Mutational analysis of a minibinder against a Streptomyces DUF742 protein

A tryptophan in a loop was the most distinctive residue of the site examined on the target, a DUF742 domain-containing protein from Streptomyces. The site also included an alanine-rich helix and strands bearing aliphatic side chains and tyrosines. All structures and outcomes reported here were computed, and none was verified experimentally.

Target sequence: MFCEHCGDTNGEETGIDHDERDCPWDAVDGTPIEIAPEDLAEIAQARAEGSPAQSAAVHLLVQHGHWIARLAERPGLLLIGYDEGKPEPYGIDWPMVAALLAAKGLVGSSGELGILAIAASLADSTVPVRLGDAVSSLDASNLDLVLKAIAQANGRTHPATS

Starting sequence of the 94-residue binder: SIIKKNILKIAYYIKKILIDNGKPENLKELKKAAKKIKESKEYKELEKALENVVESAEKLYEKVKKKGKGKYIDEKEFSKNFYKLVLVEKKISQ

Modelled complex:
């Protein structure tokens, strides 16, 4: 089987033949955690308030348009809290995102993975990024998004025009 | 590899601890995966990072058991320790 979450084929990487429903990097067979991508974006934006760098990371992913929906499908990459005794998402677990990037447990083009790596590094100062590698495969529009996110992380609004 | 497989199980069971309201079976399975890593020949290189992961998992489990104290369960210590464990494993496997 091929896993659309981690990219493993016939269990060659993980040792477990699976598809995305049973990904070893992901959530459990119990009551599933479900969140619409729009709701995840709202919650992540609200949680990022007061941190220009984390706000920039969330805004980058929202504007890029690829990763928010994929993160919403993967409770293993979400912060889980409780409301009235029920588990629910309350943000993005950026160190876990970085862990899966390092373990090659996320599927994406080099540009998509580069965007996520930059976002995780902006969101959490303990997460490094090899900047040259991350930016080298970006097209002009995605490079513009990254430049705007860097400016936002500094507390500024820069028109990134190139 | 047996180490990467059990690292994945640790990630699985930490989220199951959060989702299943702190059922003790989930912590037991996490520790079982850690024990299998301890039985590997590479354990000496992983020892500190693995100990930090297990300790922060135990703290997180206790927070979930006391969930009536607040809505948010701070996972940050565990997630950072887990990321460091993944980095050490990646370095060994290269």
């Amino acid at each position: 089987m091929f896993c659309e979450h981690c990219g493993d084929t016939n269990g060659e990487e993980t040792g477990i033949d699976h598809d995305e429903r049973d990904c070893p990097w992901d959530a459990v067979d119990g009551t599933p955690i479900e969140i619409a991508p729009e709701d995840l974006a709202e919650i992540a934006q609200a949680r990022a308030e007061g941190s220009p760098a984390q706000s920039a990371a969330v805004h980058l992913l929202v504007q890029h348009g690829h990763w928010i929906a994929r993160l919403a499908e993967r409770p293993g990459l979400l912060l889980i809290g409780y409301d009235e005794g029920k588990p629910e998402p309350y943000g993005i677990d950026w160190p876990m995102v970085a862990a899966l990037l390092a373990a090659k447990g996320l599927v994406g083009s080099s540009g998509e993975l580069g965007i996520l790596a930059i976002a995780a590094s902006l969101a959490d100062s303990t997460v490094p990024v090899r900047l040259g590698d991350a930016v080298s495969s970006l097209d002009a529009s995605n490079l513009d998004l990254v430049l705007k996110a860097i400016a936002q992380a500094n507390g500024r609004t820069h028109p990134a025009t190139s | 590899s047996i180490i990467k497989k059990n690292i994945l199980k640790i990630a699985y069971y930490i989220k199951k601890i959060l989702i299943d309201n702190g059922k003790p079976e989930n912590l037991k399975e996490l520790k079982k995966a850690a024990k299998k890593i301890k039985e590997s020949k590479e354990y000496k290189e992983l020892e500190k990072a693995l100990e930090n992961v297990v300790e922060s998992a135990e703290k997180l489990y206790e927070k979930v058991k006391k969930k009536g104290k607040g809505k948010y369960i701070d996972e940050k210590e565990f997630s950072k320790n887990f990321y460091k464990l993944v980095l050490v494993e990646k370095k060994i496997s290269q």

In the starting model, binder helix 1 lay against the target's W25 loop, the loop before helix 4 met target Y82 and Y90, and helix 4 followed the target helix from P95 to A103. Each step mutated the best design so far and was compared with it.

Step 1 made L18W in helix 1, where leucine rested against target I80 and hydrogen-bonded through its backbone to Y82. The mutation was predicted to be strongly deleterious. No reliable complex was obtained, possibly because the indole was too large to fit beside the strand.

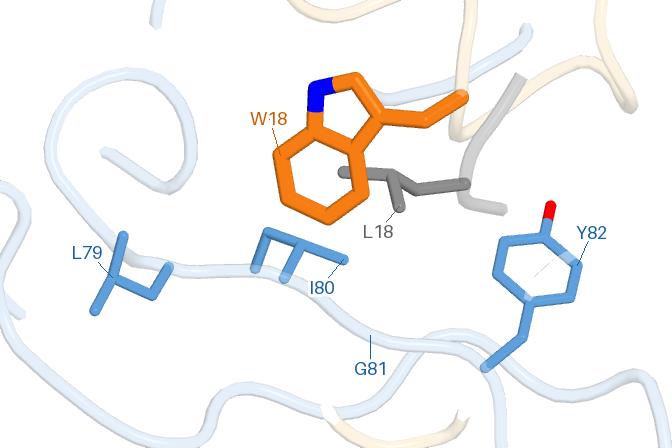
L18W with target L79, I80, G81 and Y82, showing the old side chain in gray, the new one in orange and target residues in blue. These views use one predicted model apiece and draw its polar contacts as dashes; a bond that most other predictions lack is treated as absent in the text.

Step 2, F82S, replaced a helix 4 phenylalanine that contacted target W25, M96 and A99. It was heavily disfavored by the calculation, and the binder could not be placed with confidence. Serine presumably could not fill the nonpolar space between the target's loop and helix.

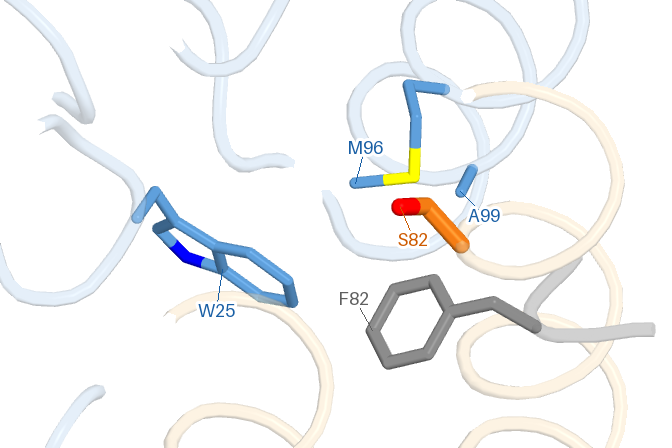
F82S laid onto the earlier design's pose, with target W25, M96 and A99.

Step 3 introduced D74I at a loop position with no consistent target contact. The mutation was predicted to be neutral and was not kept. Isoleucine met target Y82 and formed a backbone hydrogen bond to Y90, but other contacts were both gained and lost, so the effects may have cancelled.

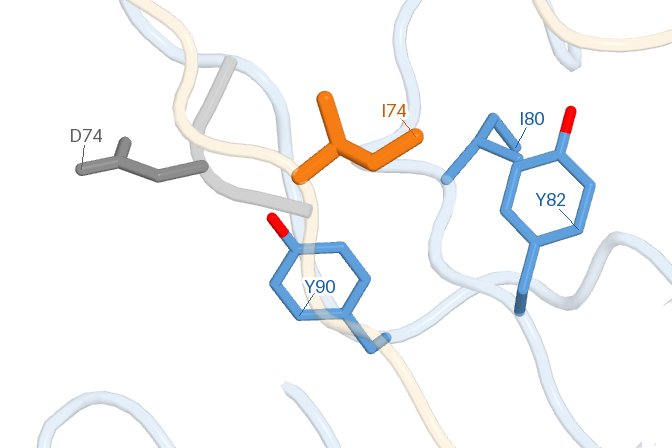
D74I with target I80, Y82 and Y90.

In step 4, V86A shortened a helix 4 side chain that sat on target A99, A102 and A103. This was predicted to be highly damaging. Alanine reached only A99, suggesting that the target's small side chains left the binder to supply the bulk for close packing.

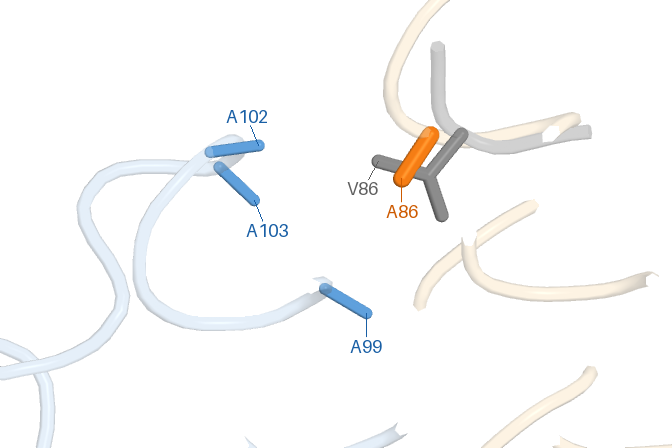
V86A with target A99, A102 and A103.

Step 5 combined L8M/K15L/K16Q/S79A. In helix 1, L8 had contacted target T14, P24 and W25, while K15 and K16 formed salt bridges with target D93 and D29, respectively. S79 in helix 4 had hydrogen-bonded to the same D93. The set was strongly disfavored and gave no dependable pose. Depriving D93 of polar partners may have contributed, although no mutation was isolated.

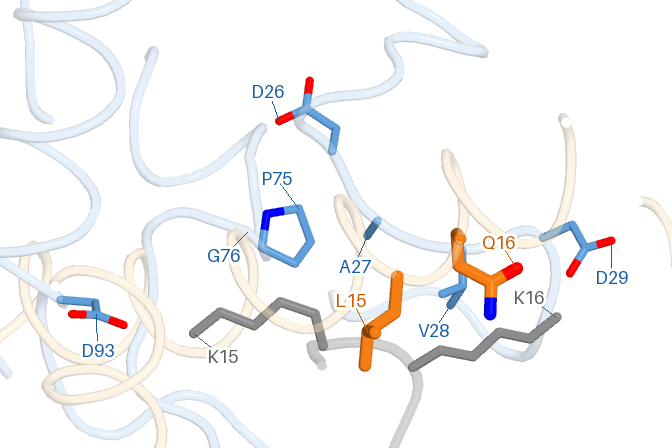
K15L and K16Q laid onto the earlier design's pose, with target residues including V28, D29, G76 and D93.

Step 6 made K5Q in helix 1, where lysine only grazed target T14. The mutation was predicted to be beneficial and was carried forward. Glutamine settled against target T14 and G15, and binder K4 gained a salt bridge with target E13, although that between binder K80 and target D124 was lost. A shorter, uncharged side chain may have fitted this loop more closely.

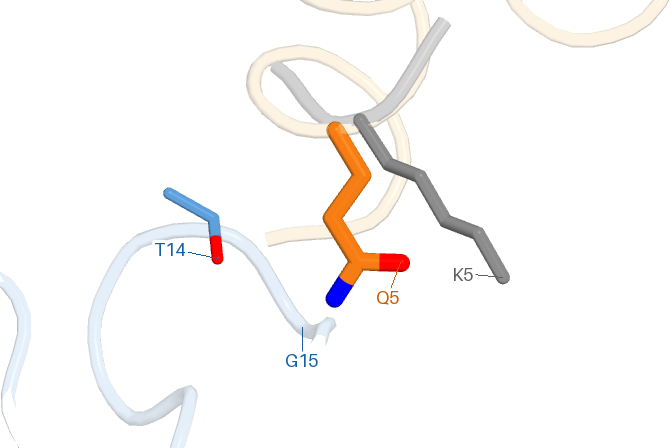
K5Q with target T14 and G15.

Step 7, Y72I, changed a loop tyrosine that leaned on target Y90. It was disfavored by the calculation. Isoleucine still touched Y90, so the contacts did not explain the result, though an aromatic ring may have been the better match for another ring.

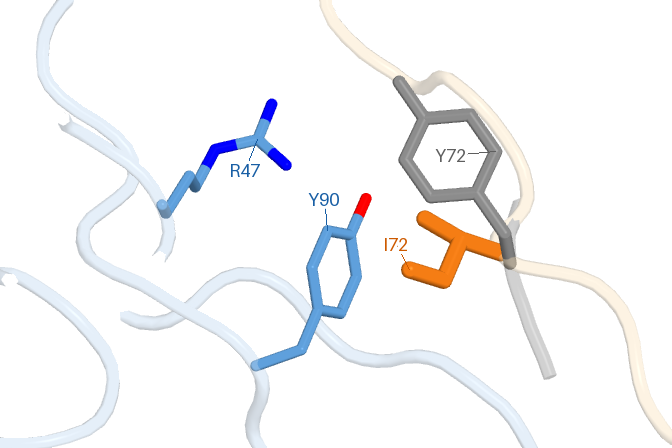
Y72I with target R47 and Y90.

Step 8 placed L87Y in helix 4, where leucine made only marginal contact with target A102. The mutation was predicted to be severely deleterious, and no trustworthy arrangement of the chains emerged. So slight a contact could hardly account for this, but the larger ring may have lacked room.

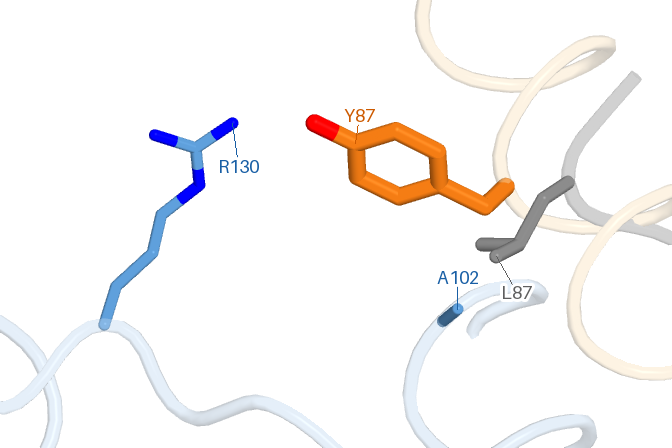
L87Y with target A102 and R130.

In step 9, I19K put a charge at a helix 1 position that packed against target T31 and I33. It was predicted to be very damaging. The binder shifted, the lysine lay near the likewise positive target R130, and binder A11 lost contact with target W25. Lost nonpolar packing and charge repulsion were both plausible causes.

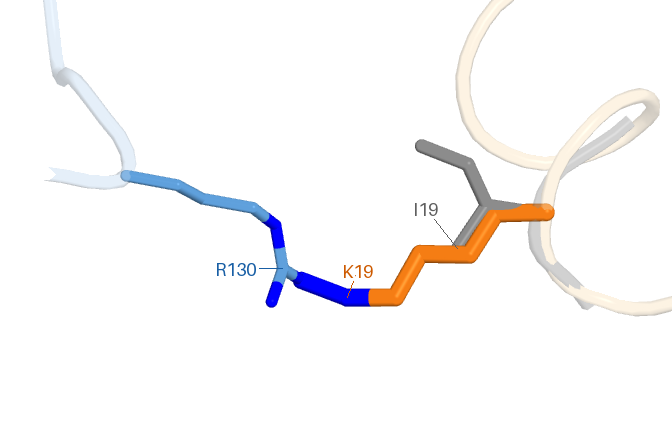
I19K with target R130, the old binder laid onto the new pose.

Step 10 made V86Y at the valine covering target A99, A102 and A103. The calculation strongly disfavored it. Tyrosine retained only A103, and binder K4 and Q5 lost their contacts with target E13 and T14. Together with V86A, this implied a narrow size preference, with alanine too small and tyrosine too large.

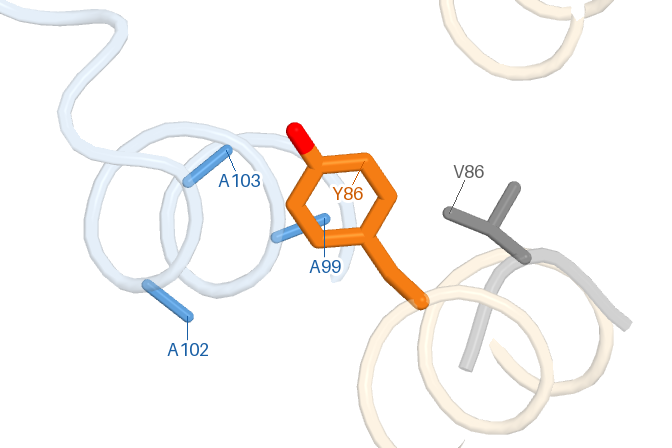
V86Y with target A99, A102 and A103.

Step 11, G68M, added a side chain to a loop glycine that brushed target Y82. The mutation was predicted to be deleterious. Methionine found no lasting partner on the target, and the cost may have come from restricting a loop that relied on glycine's backbone freedom.

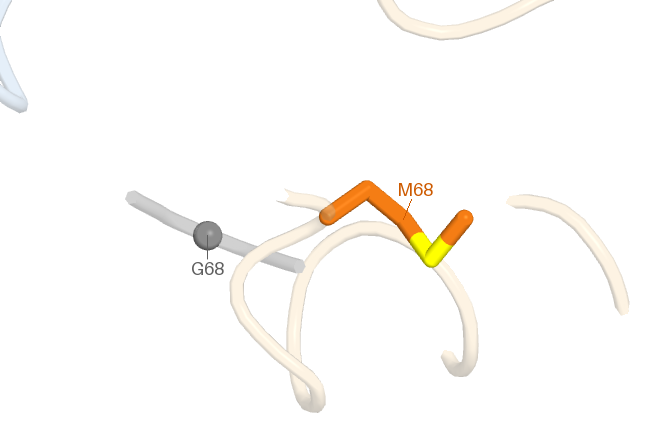
G68M, the old binder laid onto the new pose, with no target residue near enough to be drawn.

Step 12 introduced Y83R in helix 4, where tyrosine lay against target A98, A99, V127 and P128. This was predicted to be highly damaging and left the binder's position uncertain. A flexible, charged side chain was probably a poor substitute for a ring on this nonpolar patch.

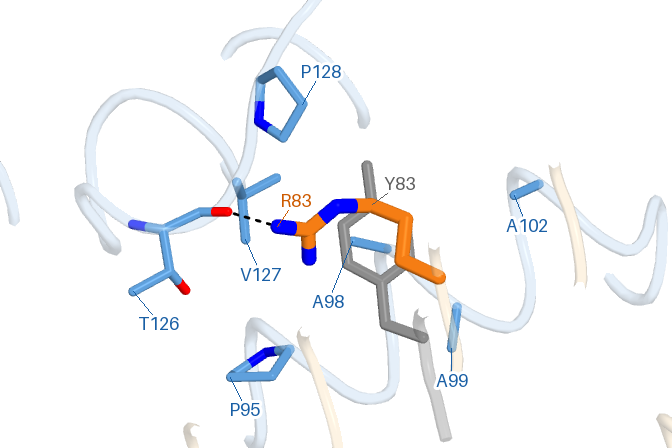
Y83R with target residues including A98, A99, V127 and P128.

Step 13 combined Q5L/K15F/N21W/K80I. Binder Q5 had touched target T14 and G15, while binder N21 and K80 touched target Y82 and P95, respectively. K15 had engaged target A27, G76, D93 and the L78 backbone. The set was disfavored. The binder adopted a different pose, with F15 on target R130, I80 on target G7, and no persistent contacts for L5 or W21. Exchanging polar groups for hydrophobic ones may have removed interactions that specified the orientation, but the individual effects could not be separated.

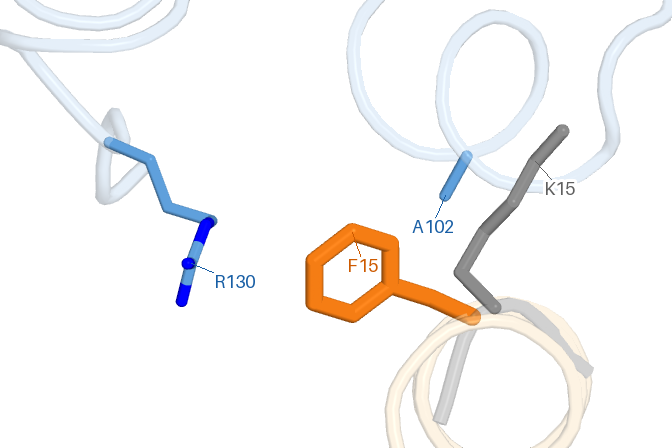
K15F with target A102 and R130, the old binder laid onto the new pose.

Step 14 made E75Q in helix 4. The glutamate had contacted target L79 and hydrogen-bonded to the I80 backbone, close to the acidic D93. The mutation was predicted to be advantageous and was retained alongside K5Q. Glutamine preserved the packing and the hydrogen bond, and binder S79 gained contact with target M96. Relief of repulsion from D93 was the likely explanation.

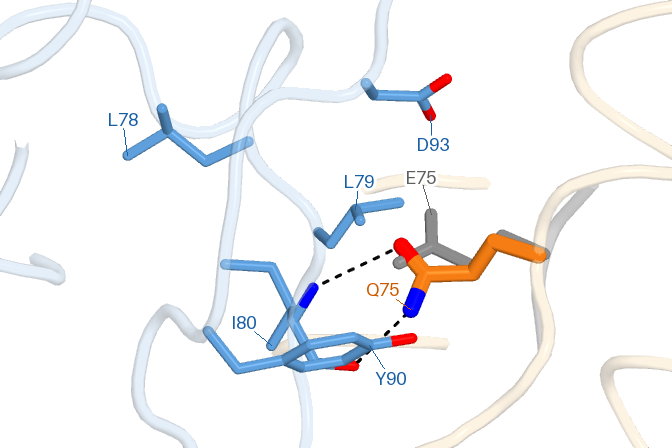
E75Q with target L78, L79, I80, Y90 and D93.

Step 15, Q75S, shortened the glutamine that now met target L79 and I80. The mutation was predicted to be tolerated, with no clear gain, so glutamine stayed. Serine lost the hydrogen bond and only skimmed target L79 and D93, while binder I19 gained contact with target P87. This suggested that the absence of negative charge mattered more here than the hydrogen bond.

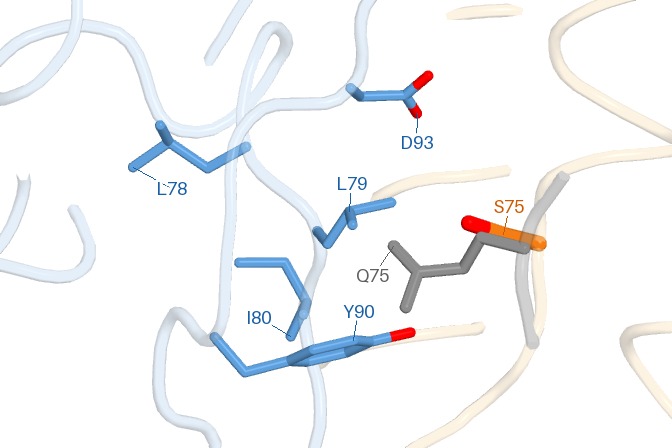
Q75S with target L78, L79, I80, Y90 and D93.

Step 16 combined L18I/K63E/Q75H/K80R. Binder L18 had contacted target I80 and Y82, Q75 had met target L79 and I80, and K80 had rested on target P95 and T126. K63 in helix 3 had no regular target partner. The combination was favored by the calculation and was adopted. I18 added packing against target Y82, and H75 kept the hydrogen bond while extending its packing to target I80 and Y90. R80 formed a salt bridge with target D124 and a hydrogen bond to T126, whereas E63 remained unengaged. Fuller coverage of the strands and the new polar contacts may both have helped, but no single mutation could be credited.

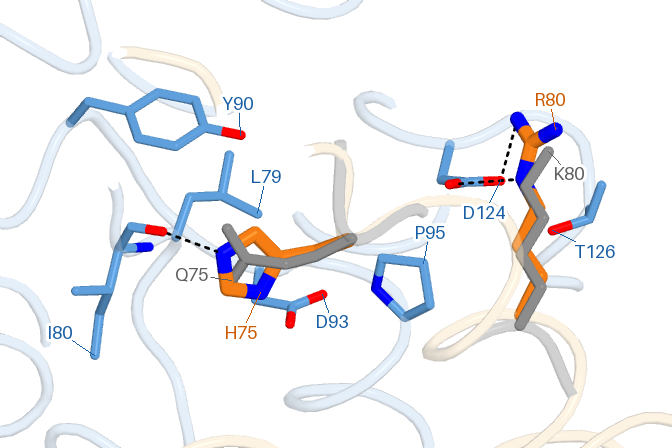
Q75H and K80R with target L79, I80, Y90, D93, P95, D124 and T126.

The best design overall carried K5Q/L18I/K63E/E75H/K80R. It was strongly favored over the starting design, and its interface was predicted with confidence.

Final sequence: SIIKQNILKIAYYIKKIIIDNGKPENLKELKKAAKKIKESKEYKELEKALENVVESAEKLYEEVKKKGKGKYIDHKEFSRNFYKLVLVEKKISQ

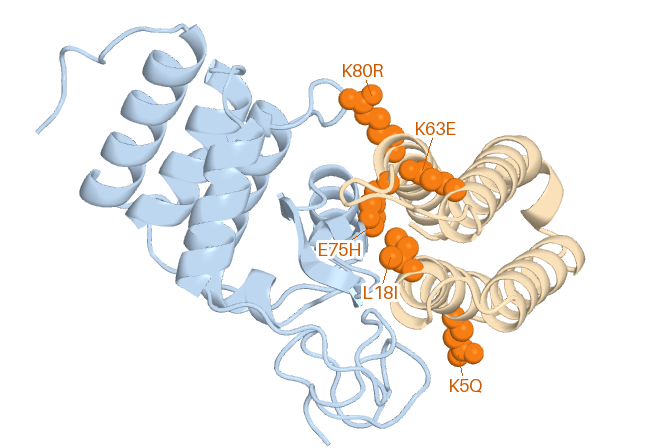
The final complex, with the target in pale blue, the binder in pale orange and side chains that differ from the start as orange spheres.

Taken together, the predictions favored a closely fitted nonpolar face on binder helix 4: aromatic F82 against target W25, M96 and A99, aromatic Y83 against target A98, A99, V127 and P128, and medium-sized V86 on the target's alanines. They also favored aliphatic residues at binder positions 18 and 19 near target I80 and I33, tyrosine at 72 against target Y90, and glycine at 68. Around this core, the preferred design had glutamine at 5 and an uncharged residue at 75 near target D93. It also paired binder K15 and S79 with D93 and binder R80 with target D124, although these positions were varied only in combinations. The calculation disfavored large rings at binder positions 18, 86 and 87, small residues at 82 and 86, positive charge at 19 and 83, negative charge at 75, and the wholesale replacement of polar contacts with hydrophobic ones.